# Minibinder variants against ApaG

The target was protein ApaG from Bdellovibrionota.

Target sequence: MNNLDFTYTEISSQVRVEVLPTFQIDRSDEENDYYFFSYEVSITNLGEYQCQLLNRYWTIKDGTGQVHNVRGKGVVGQQPKMAPGEEFSYTSSCPLETPTGNMRGKFEMVDHKGDKFWVTVPVFFLRRPETFH

Starting minibinder sequence: ERTYILRADVPLKVFNRAMRNSTKLIWKNPGVNPDSLIQGDEAIFQAEASEEALEVLEEIAGIFEEAAEEVAEEEGDEEILDGVTLELYEEEEQ

Folding the sequences together gives this model.
Amino acid sequence: MNNLDFTYTEISSQVRVEVLPTFQIDRSDEENDYYFFSYEVSITNLGEYQCQLLNRYWTIKDGTGQVHNVRGKGVVGQQPKMAPGEEFSYTSSCPLETPTGNMRGKFEMVDHKGDKFWVTVPVFFLRRPETFH
Amino acid sequence: ERTYILRADVPLKVFNRAMRNSTKLIWKNPGVNPDSLIQGDEAIFQAEASEEALEVLEEIAGIFEEAAEEVAEEEGDEEILDGVTLELYEEEEQ
């Protein structure tokens, strides 16, 4: 049992983003350099007006230092609208060819007036627990 | 404006095989973004519509089909194929 799962949190533009990554040993194949990580994202509108998530931007770095930039519309096939105080949560995955890596990013949001703004996703680490032998 | 969606709902062993076999393709094509439901063993891939994106999604679907056939043969269990649902479609957004 590992205790390395930590929740990463950042508040920006009156939106709170929380991320909980987990190494999924049962979905991984370490003999073939396949490390499956899941991450749960919770987004809470702390502001006074509705906002909507439009696009996501990720920077993913693996254990060799290779960097991939991902840009996509919405999250999990949705562009959620969040009323004041409302939370939207989803879980997605990041398979790596290394036992460690990290992700960071931002969401492009739109407010009730149609003006776009950025929400920061905290840097979070993807780590296979090092309990060997 | 237009988005291609590939939804793959498959048995766990098929999911693991197919995702492993798709990883390099996904990394080479940053416009194609996997989302997965861990407890549902469902993968959702989406991309802005283009010929290039469609070709990548069709290749991923083929990898899922091939993984399903391989797992069914290895397990000696053709019922695995009955648990495979792959849908590739276009969704227009407002």
């Amino acid at each position: 049992m590992n205790n390395l799962d930590f929740t990463y949190t950042e508040i920006s533009s009156q939106v709170r983003v929380e991320v909980l990554p987990t190494f999924q040993i049962d979905r991984s194949d370490e003999e073939n350099d396949y490390y499956f990580f899941s991450y749960e994202v919770s987004i809470t509108n702390l502001g006074e007006y509705q906002c909507q998530l439009l696009n996501r931007y990720w920077t993913i770095k693996d254990g060799t230092g290779q960097v991939h930039n991902v840009r996509g519309k919405g999250v999990v096939g949705q562009q959620p609208k969040m009323a004041p105080g409302e939370e939207f949560s989803y879980t997605s995955s990041c398979p790596l060819e290394t036992p460690t890596g990290n992700m960071r990013g931002k969401f492009e949001m739109v407010d009730h007036k149609g003006d776009k703004f950025w929400v920061t996703v905290p840097v979070f680490f993807l780590r296979r627990p090092e309990t060997f032998h | 404006e237009r988005t291609y969606i590939l939804r793959a709902d498959v048995p766990l062993k098929v999911f693991n095989r197919a995702m492993r076999n798709s990883t390099k393709l996904i990394w080479k094509n940053p416009g194609v973004n996997p989302d997965s439901l861990i407890q549902g063993d469902e993968a959702i891939f989406q991309a802005e519509a283009s010929e290039e994106a469609l070709e990548v999604l069709e290749e991923i679907a083929g990898i899922f089909e091939e993984a399903a056939e391989e797992v069914a043969e290895e397990e000696g269990d053709e019922e695995i194929l009955d648990g495979v649902t792959l849908e590739l479609y276009e969704e227009e957004e407002q």

All structures and binding effects described here were predicted by computation, and none was measured.

## Threonine 23 to histidine

With histidine in place of the binder's Thr23, predicted affinity was higher, and this variant became the running best. From the first helix, threonine had reached only target Pro95. Histidine also lay against target Tyr34, Leu96 and Glu97, so its larger ring probably covered surface that threonine had left open.

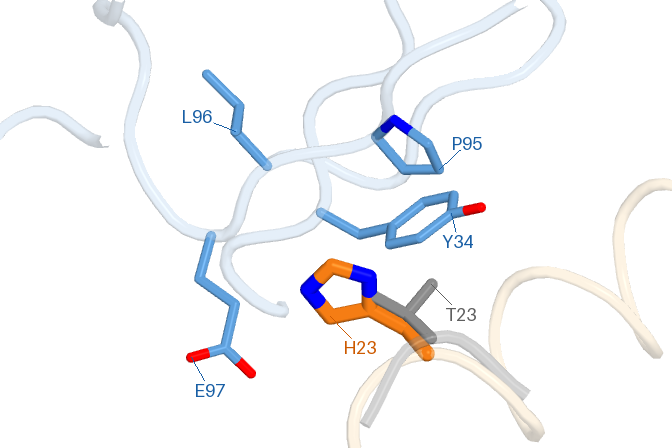
Threonine 23 to histidine beside target Tyr34, Pro95, Leu96 and Glu97, with the old side chain gray, the new one orange and the target blue. Each close-up shows one of several predicted models, with close polar atoms joined by dashes; some don't hold up in repeat predictions, and the text doesn't count them.

## Aspartate 35 to arginine, leucine 37 to methionine, isoleucine 44 to tyrosine

These strand replacements made predicted affinity much lower, and no reliable complex emerged. All three original binder residues had touched target Val76, and Asp35 had also formed a salt bridge with target Arg56. Arginine would face a like charge there, although the other replacements may have contributed.

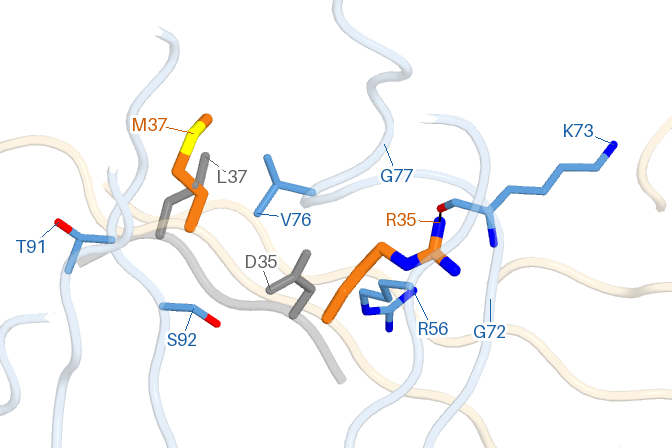
Aspartate 35 to arginine and leucine 37 to methionine, near target Arg56, Val76 and Ser92.

## Aspartate 41 to glycine

Glycine at this binder loop position left predicted affinity about the same, and was not kept. The salt bridge from Asp41 to target Arg27 disappeared, as did binder Asn16's hydrogen bond to that arginine. Both apparently added little.

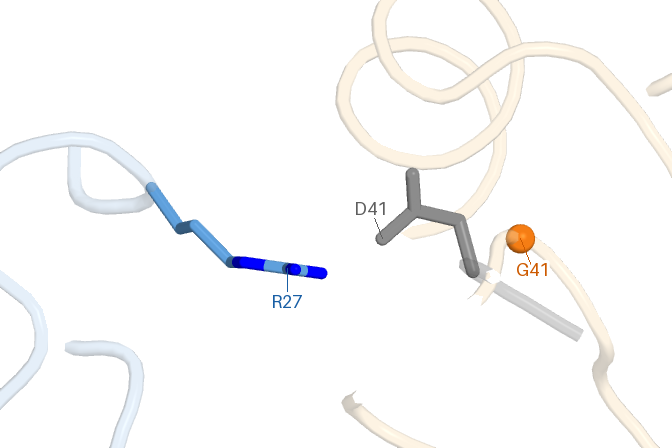
Aspartate 41 to glycine, beside target Arg27.

## Methionine 19 to tryptophan, arginine 20 to tyrosine, asparagine 33 to glutamine

Predicted affinity was far lower for this variant, whose placement was uncertain. In the binder's first helix, Met19 had grazed target Tyr34 and Arg20 had paired with target Asp29. On its second strand, Asn33 had hydrogen-bonded to the target's Arg71 backbone. Adjacent aromatic rings may have crowded the helix face.

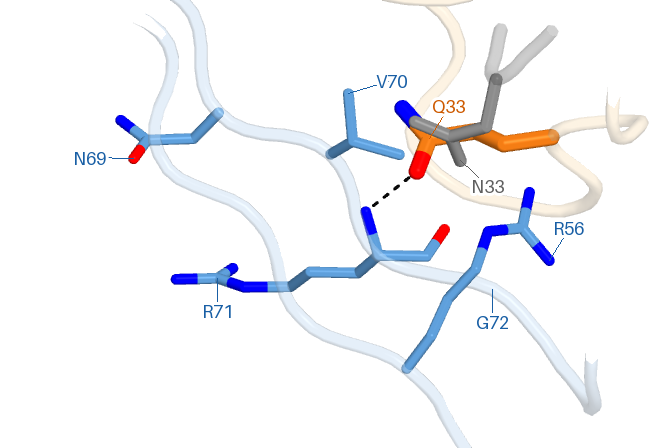
Asparagine 33 to glutamine, near target Val70 and Arg71.

## Methionine 19 to lysine, arginine 20 to serine, glutamine 46 to asparagine

Together these gave much lower predicted affinity and no dependable binding arrangement. Lysine put a charge beside target Tyr34, and serine could not keep the salt bridge to target Asp29. On the binder's third strand, asparagine shortened a side chain that had hydrogen-bonded to the target's Lys73 backbone. Their effects could not be separated.

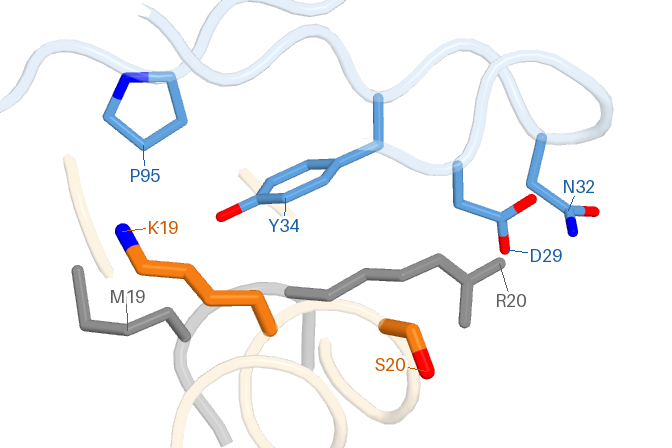
Arginine 20 to serine and methionine 19 to lysine, overlaid on the earlier pose near target Asp29 and Tyr34.

## Phenylalanine 15 to aspartate, aspartate 35 to isoleucine, isoleucine 38 to aspartate

The variant had far lower predicted affinity and could not be placed with confidence. Binder Phe15 and Ile38 had both rested against target Phe36, a nonpolar surface that would suit aspartate poorly. Isoleucine at position 35 also removed the charge that had paired with target Arg56.

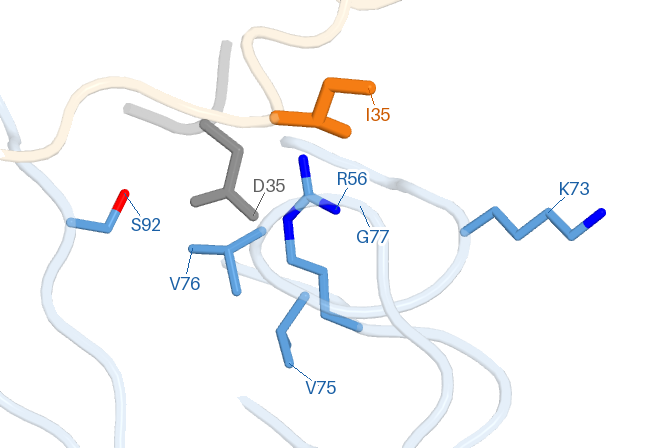
Aspartate 35 to isoleucine, near target Arg56, Val76 and Ser92.

## Asparagine 16 to tyrosine, tryptophan 27 to leucine, glutamine 46 to lysine

Predicted affinity dropped far lower, with no trustworthy model of the complex. Binder Trp27, in the first helix, had spanned target Ile60, His68 and Leu96, an area leucine probably could not cover. The hydrogen-bonding amides of binder Asn16 and Gln46, at target Arg27 and Lys73 respectively, were replaced too, so the cause remained open.

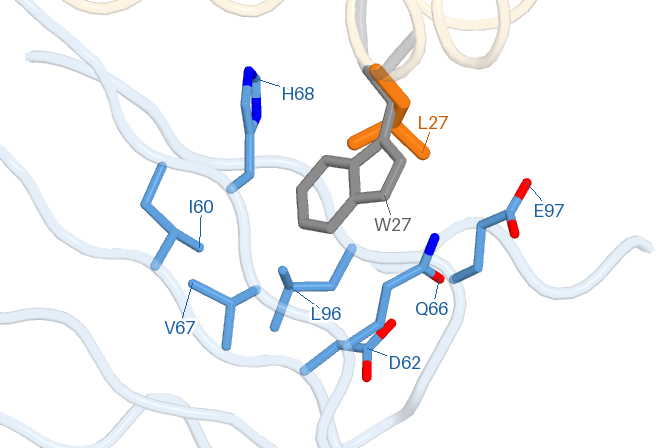
Tryptophan 27 to leucine, overlaid on the earlier pose near target Ile60, His68 and Leu96.

## Methionine 19 to isoleucine

Isoleucine at this helix position gave lower predicted affinity. Binder Met19 had only brushed target Tyr34, while isoleucine lightly touched target Tyr34, Phe36 and Pro95. These contacts did not explain the loss, though a side chain branched near the backbone may fit the helix less well.

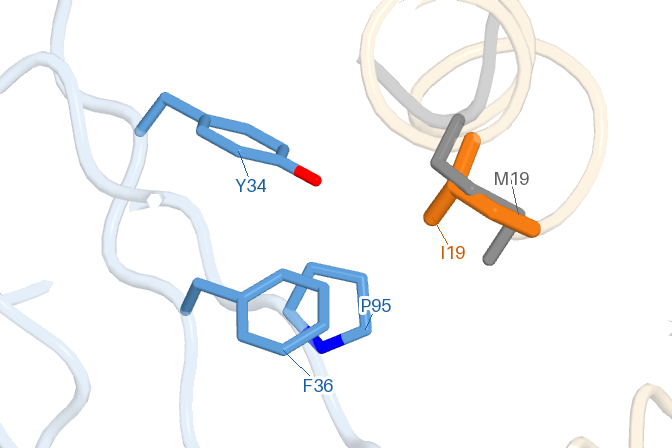
Methionine 19 to isoleucine, near target Tyr34, Phe36 and Pro95.

## Histidine 23 to lysine, isoleucine 38 to tyrosine, aspartate 41 to valine

This combination was much lower in predicted affinity, and its docking was unresolved. Lysine removed the binder's ring beside target Pro95, while tyrosine added bulk where Ile38 had fitted against target Phe36, Ser38 and Thr91. Both seemed likelier causes than valine, since binder Asp41's salt bridge had already appeared dispensable.

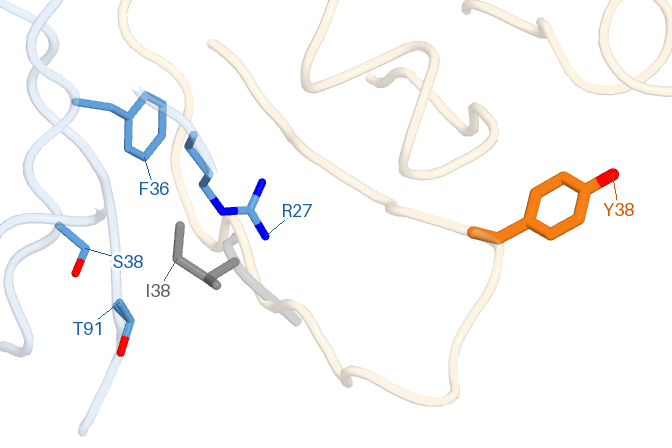
Isoleucine 38 to tyrosine, overlaid on the earlier pose near target Phe36, Ser38 and Thr91.

## Isoleucine 44 to valine

Shortening this residue on the binder's third strand made predicted affinity lower. Ile44 had leaned on target Val76, whereas valine made no lasting contact, suggesting that the extra carbon supplied the necessary reach. Binder Asn16 also shifted its hydrogen bond from target Arg27 to the target's Asp26 backbone.

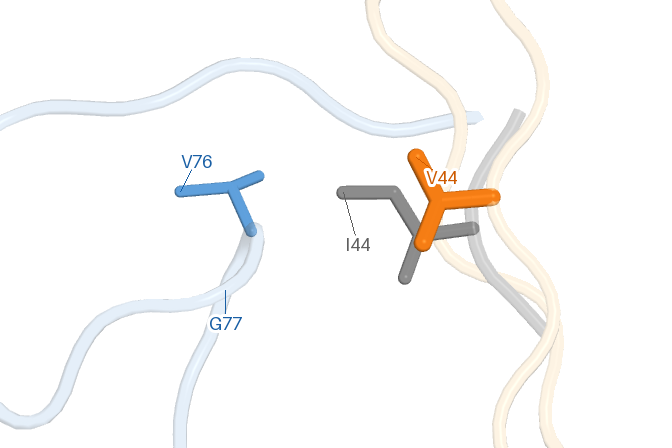
Isoleucine 44 to valine, beside target Val76 and Gly77.

## Leucine 12 to glutamine, methionine 19 to tryptophan, proline 34 to glutamate

Much lower predicted affinity followed, and the binder found no convincing position. Binder Leu12, Met19 and Pro34 had only skimmed target Arg27, Tyr34 and Arg56, respectively, so lost contacts explained little. Crowding by tryptophan, or a change in backbone shape without proline, was possible.

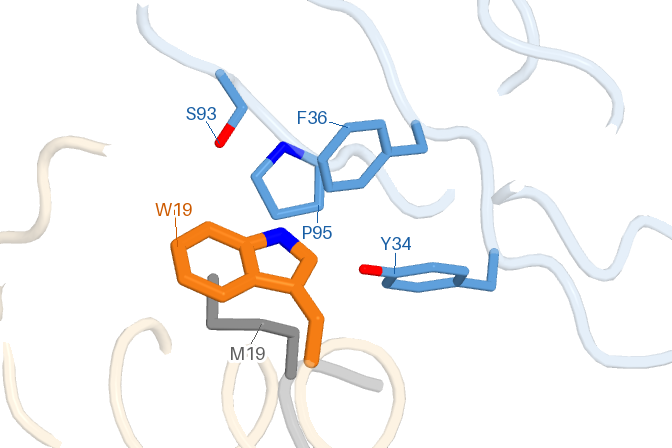
Methionine 19 to tryptophan, near target Tyr34, Phe36 and Pro95.

## Histidine 23 to valine, tryptophan 27 to glutamine, asparagine 33 to aspartate

Predicted affinity was far lower, and the modelled complex was unreliable. The binder's helix lost the rings that had covered the target from Pro95 across to Ile60 and His68. Aspartate also lacked the hydrogen-bond donor that binder Asn33 could offer the target's Arg71 backbone. Any of these might have mattered.

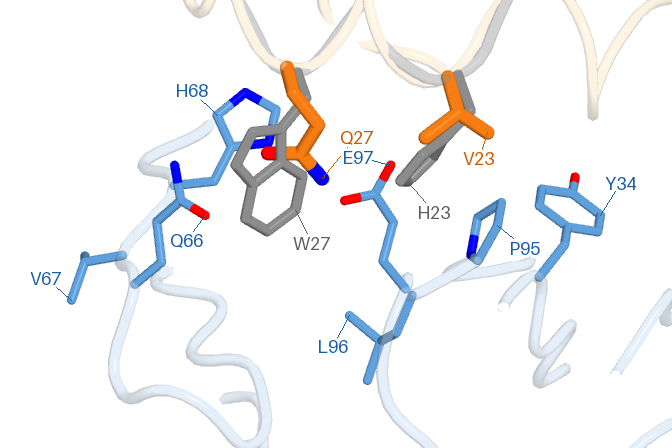
Tryptophan 27 to glutamine and histidine 23 to valine, overlaid on the earlier pose near target His68, Pro95 and Leu96.

## Serine 22 to alanine, serine 36 to threonine, glycine 83 to aspartate

This variant's predicted affinity was much higher, and it became the running best with all three replacements. On the binder's second strand, Thr36 kept serine's hydrogen bonds to target Ser92 and Ser93 and added further ones to both. Binder Arg7 gained a hydrogen bond to the target's Val76 backbone, and binder Leu37 met target Tyr90, although binder Trp27 left target Leu96.

Binder positions 22 and 83 had no persistent target contact before or after. Alanine and aspartate may have steadied their helices, as threonine may have steadied its strand, but no single replacement could be credited.

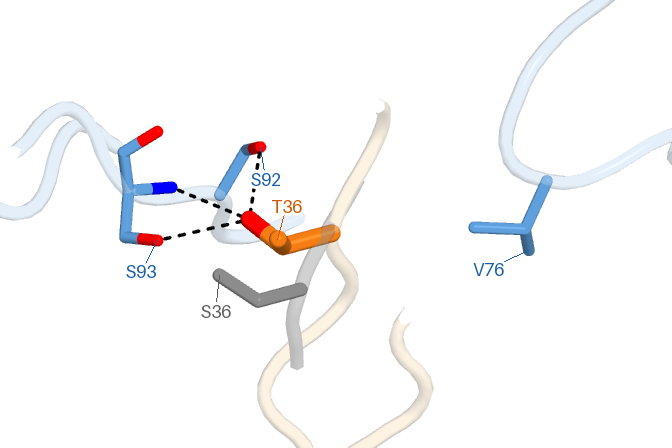
Serine 36 to threonine, beside target Val76, Ser92 and Ser93.

## Valine 32 to serine, proline 34 to isoleucine, leucine 37 to glutamine

These replacements left predicted affinity far lower. The binder shifted, and its positions 32 and 34 lost touch with the target, including Pro34's contacts with target Arg56 and Val70. Binder Gln37 kept leucine's contact with target Val76 but lost target Tyr90. The second strand probably sat less snugly.

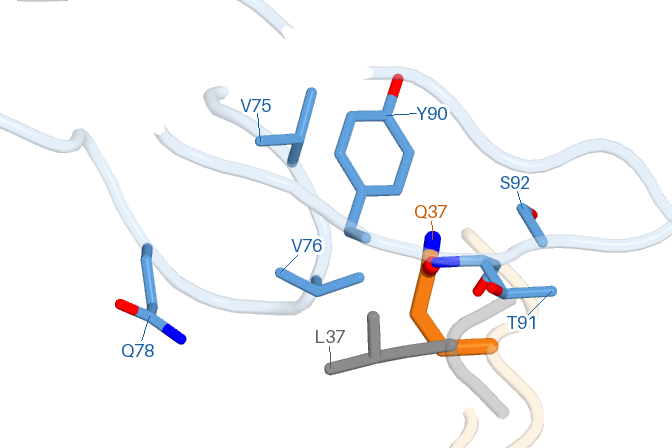
Leucine 37 to glutamine, near target Val76 and Tyr90.

## Arginine 7 to proline, asparagine 16 to tyrosine, glutamate 48 to alanine

Predicted affinity came out much lower. Binder Tyr16 gained a hydrogen bond to target Arg27 and contact with target Phe36. However, the hydrogen bonds from binder Arg7 and Glu48 to the target backbone, at Val76 and Lys73, were lost. Proline may also have distorted the binder's first strand.

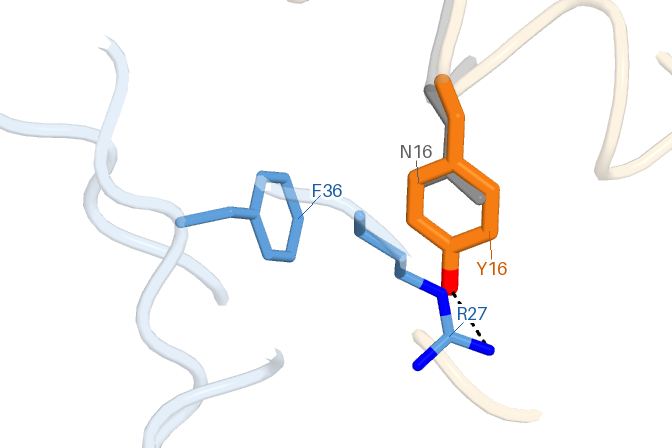
Asparagine 16 to tyrosine, beside target Arg27 and Phe36.

## Asparagine 29 to glutamine

Lengthening this binder loop residue left predicted affinity essentially unchanged, and the running best stayed. Asn29 had grazed target His68, while glutamine made no regular contact, and binder Trp27 lost target Gln66. These contacts seemed peripheral.

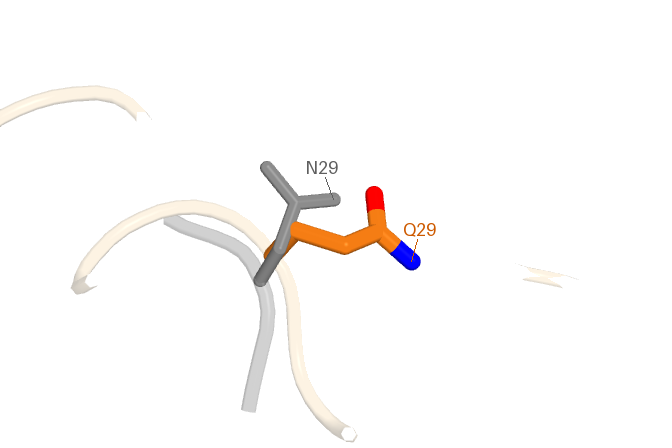
Asparagine 29 to glutamine, with no target residue close enough to be drawn.

## Histidine 23 to arginine, tryptophan 27 to aspartate, leucine 37 to valine

The result was lower predicted affinity. Binder Arg23 formed a salt bridge with target Glu97 but gave up histidine's contact with target Tyr34. Binder Asp27 kept target His68 but lost Ile60 and Gln66, and binder Val37 no longer reached target Tyr90. The new charge pair apparently did not offset the lost packing.

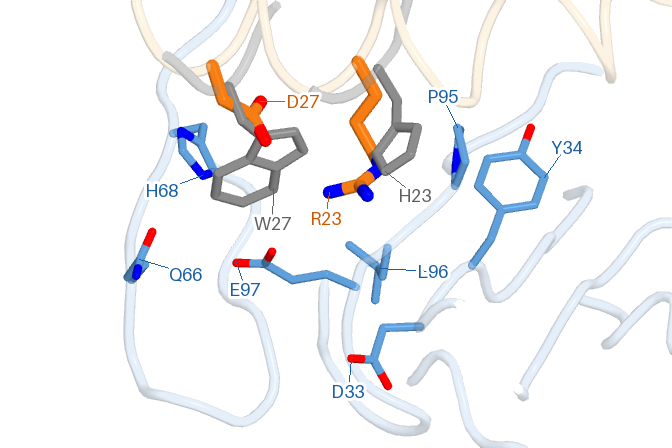
Histidine 23 to arginine and tryptophan 27 to aspartate, near target Tyr34, His68 and Glu97.

## Arginine 20 to asparagine

Predicted affinity was about level with the running best, which was retained. Binder Asn20 traded arginine's salt bridge to target Asp29 for hydrogen bonds to target Asp29 and Asn32, and still touched target Tyr34. Binder Arg7 and Thr36 lost hydrogen bonds, so gains and losses may have balanced.

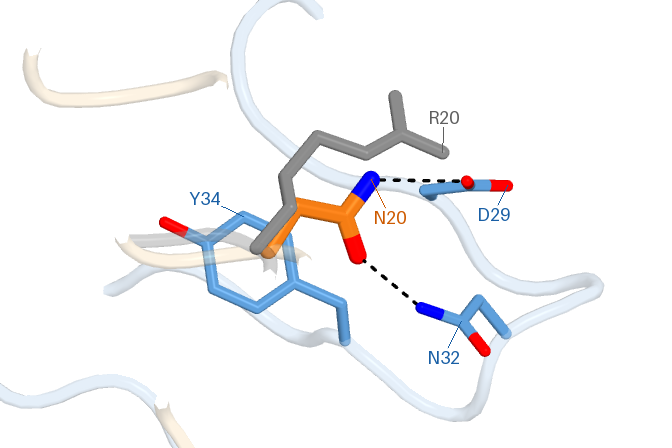
Arginine 20 to asparagine, beside target Asp29, Asn32 and Tyr34.

## Arginine 7 to valine, asparagine 33 to glutamine, threonine 36 to serine

This variant showed little change in predicted affinity and was not adopted. Binder Val7 lost the hydrogen bond to target Val76, while binder Gln33 kept the one to target Arg71. Binder Ser36 reproduced threonine's hydrogen bonds, suggesting that threonine alone had not caused the earlier gain. A new salt bridge between binder Lys24 and target Glu97 may have offset losses.

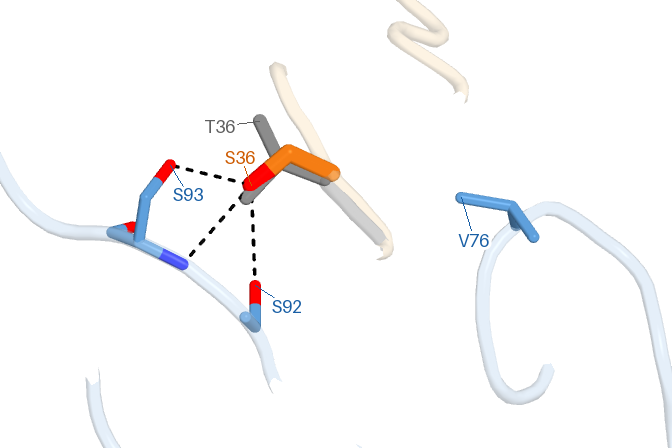
Threonine 36 to serine, beside target Val76, Ser92 and Ser93.

## The final design

The best design carried serine 22 to alanine, threonine 23 to histidine, serine 36 to threonine and glycine 83 to aspartate. Its predicted affinity was much higher than the starting design's, and its interface was modelled with confidence.

Final sequence: ERTYILRADVPLKVFNRAMRNAHKLIWKNPGVNPDTLIQGDEAIFQAEASEEALEVLEEIAGIFEEAAEEVAEEEGDEEILDDVTLELYEEEEQ

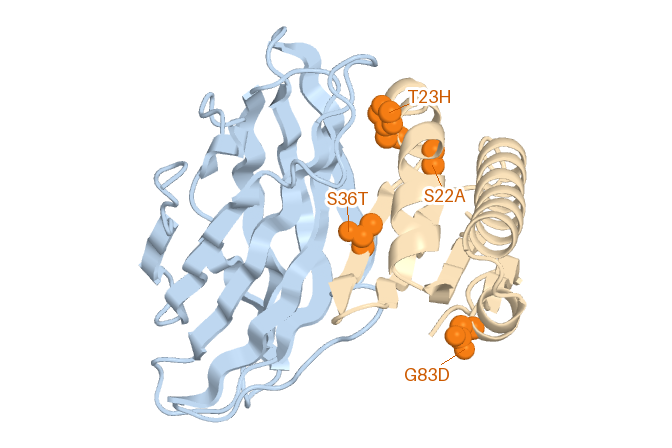
The final complex, with the target pale blue, the binder pale orange and the side chains changed from the start as orange spheres.

## What the predictions favored against ApaG

The predictions favored a binder that met the target with a helix and neighboring strands. On the helix, single replacements supported histidine over threonine at position 23, against target Tyr34, Pro95 and Glu97, and methionine over isoleucine at 19. Position 20 accepted arginine or asparagine beside target Asp29. Phe15 against target Phe36 and Trp27 across target Ile60 and His68 looked worth keeping, though they were replaced only in combinations.

On the binder's strands, isoleucine at 44 reached target Val76 where valine fell short. Combined replacements pointed, less firmly, to aspartate at 35 opposite target Arg56, a small hydroxyl side chain at 36 for target Ser92 and Ser93, and nonpolar Pro34, Leu37 and Ile38 against target Val70, Tyr90 and Phe36, respectively. Binder loop positions 29 and 41 tolerated single replacements.

The variants argued against shrinking the large nonpolar side chains, placing charges against target Phe36, facing target Arg56 with a positive charge, or putting proline in the binder's first strand. An added salt bridge or hydrogen bond did not by itself ensure higher predicted affinity.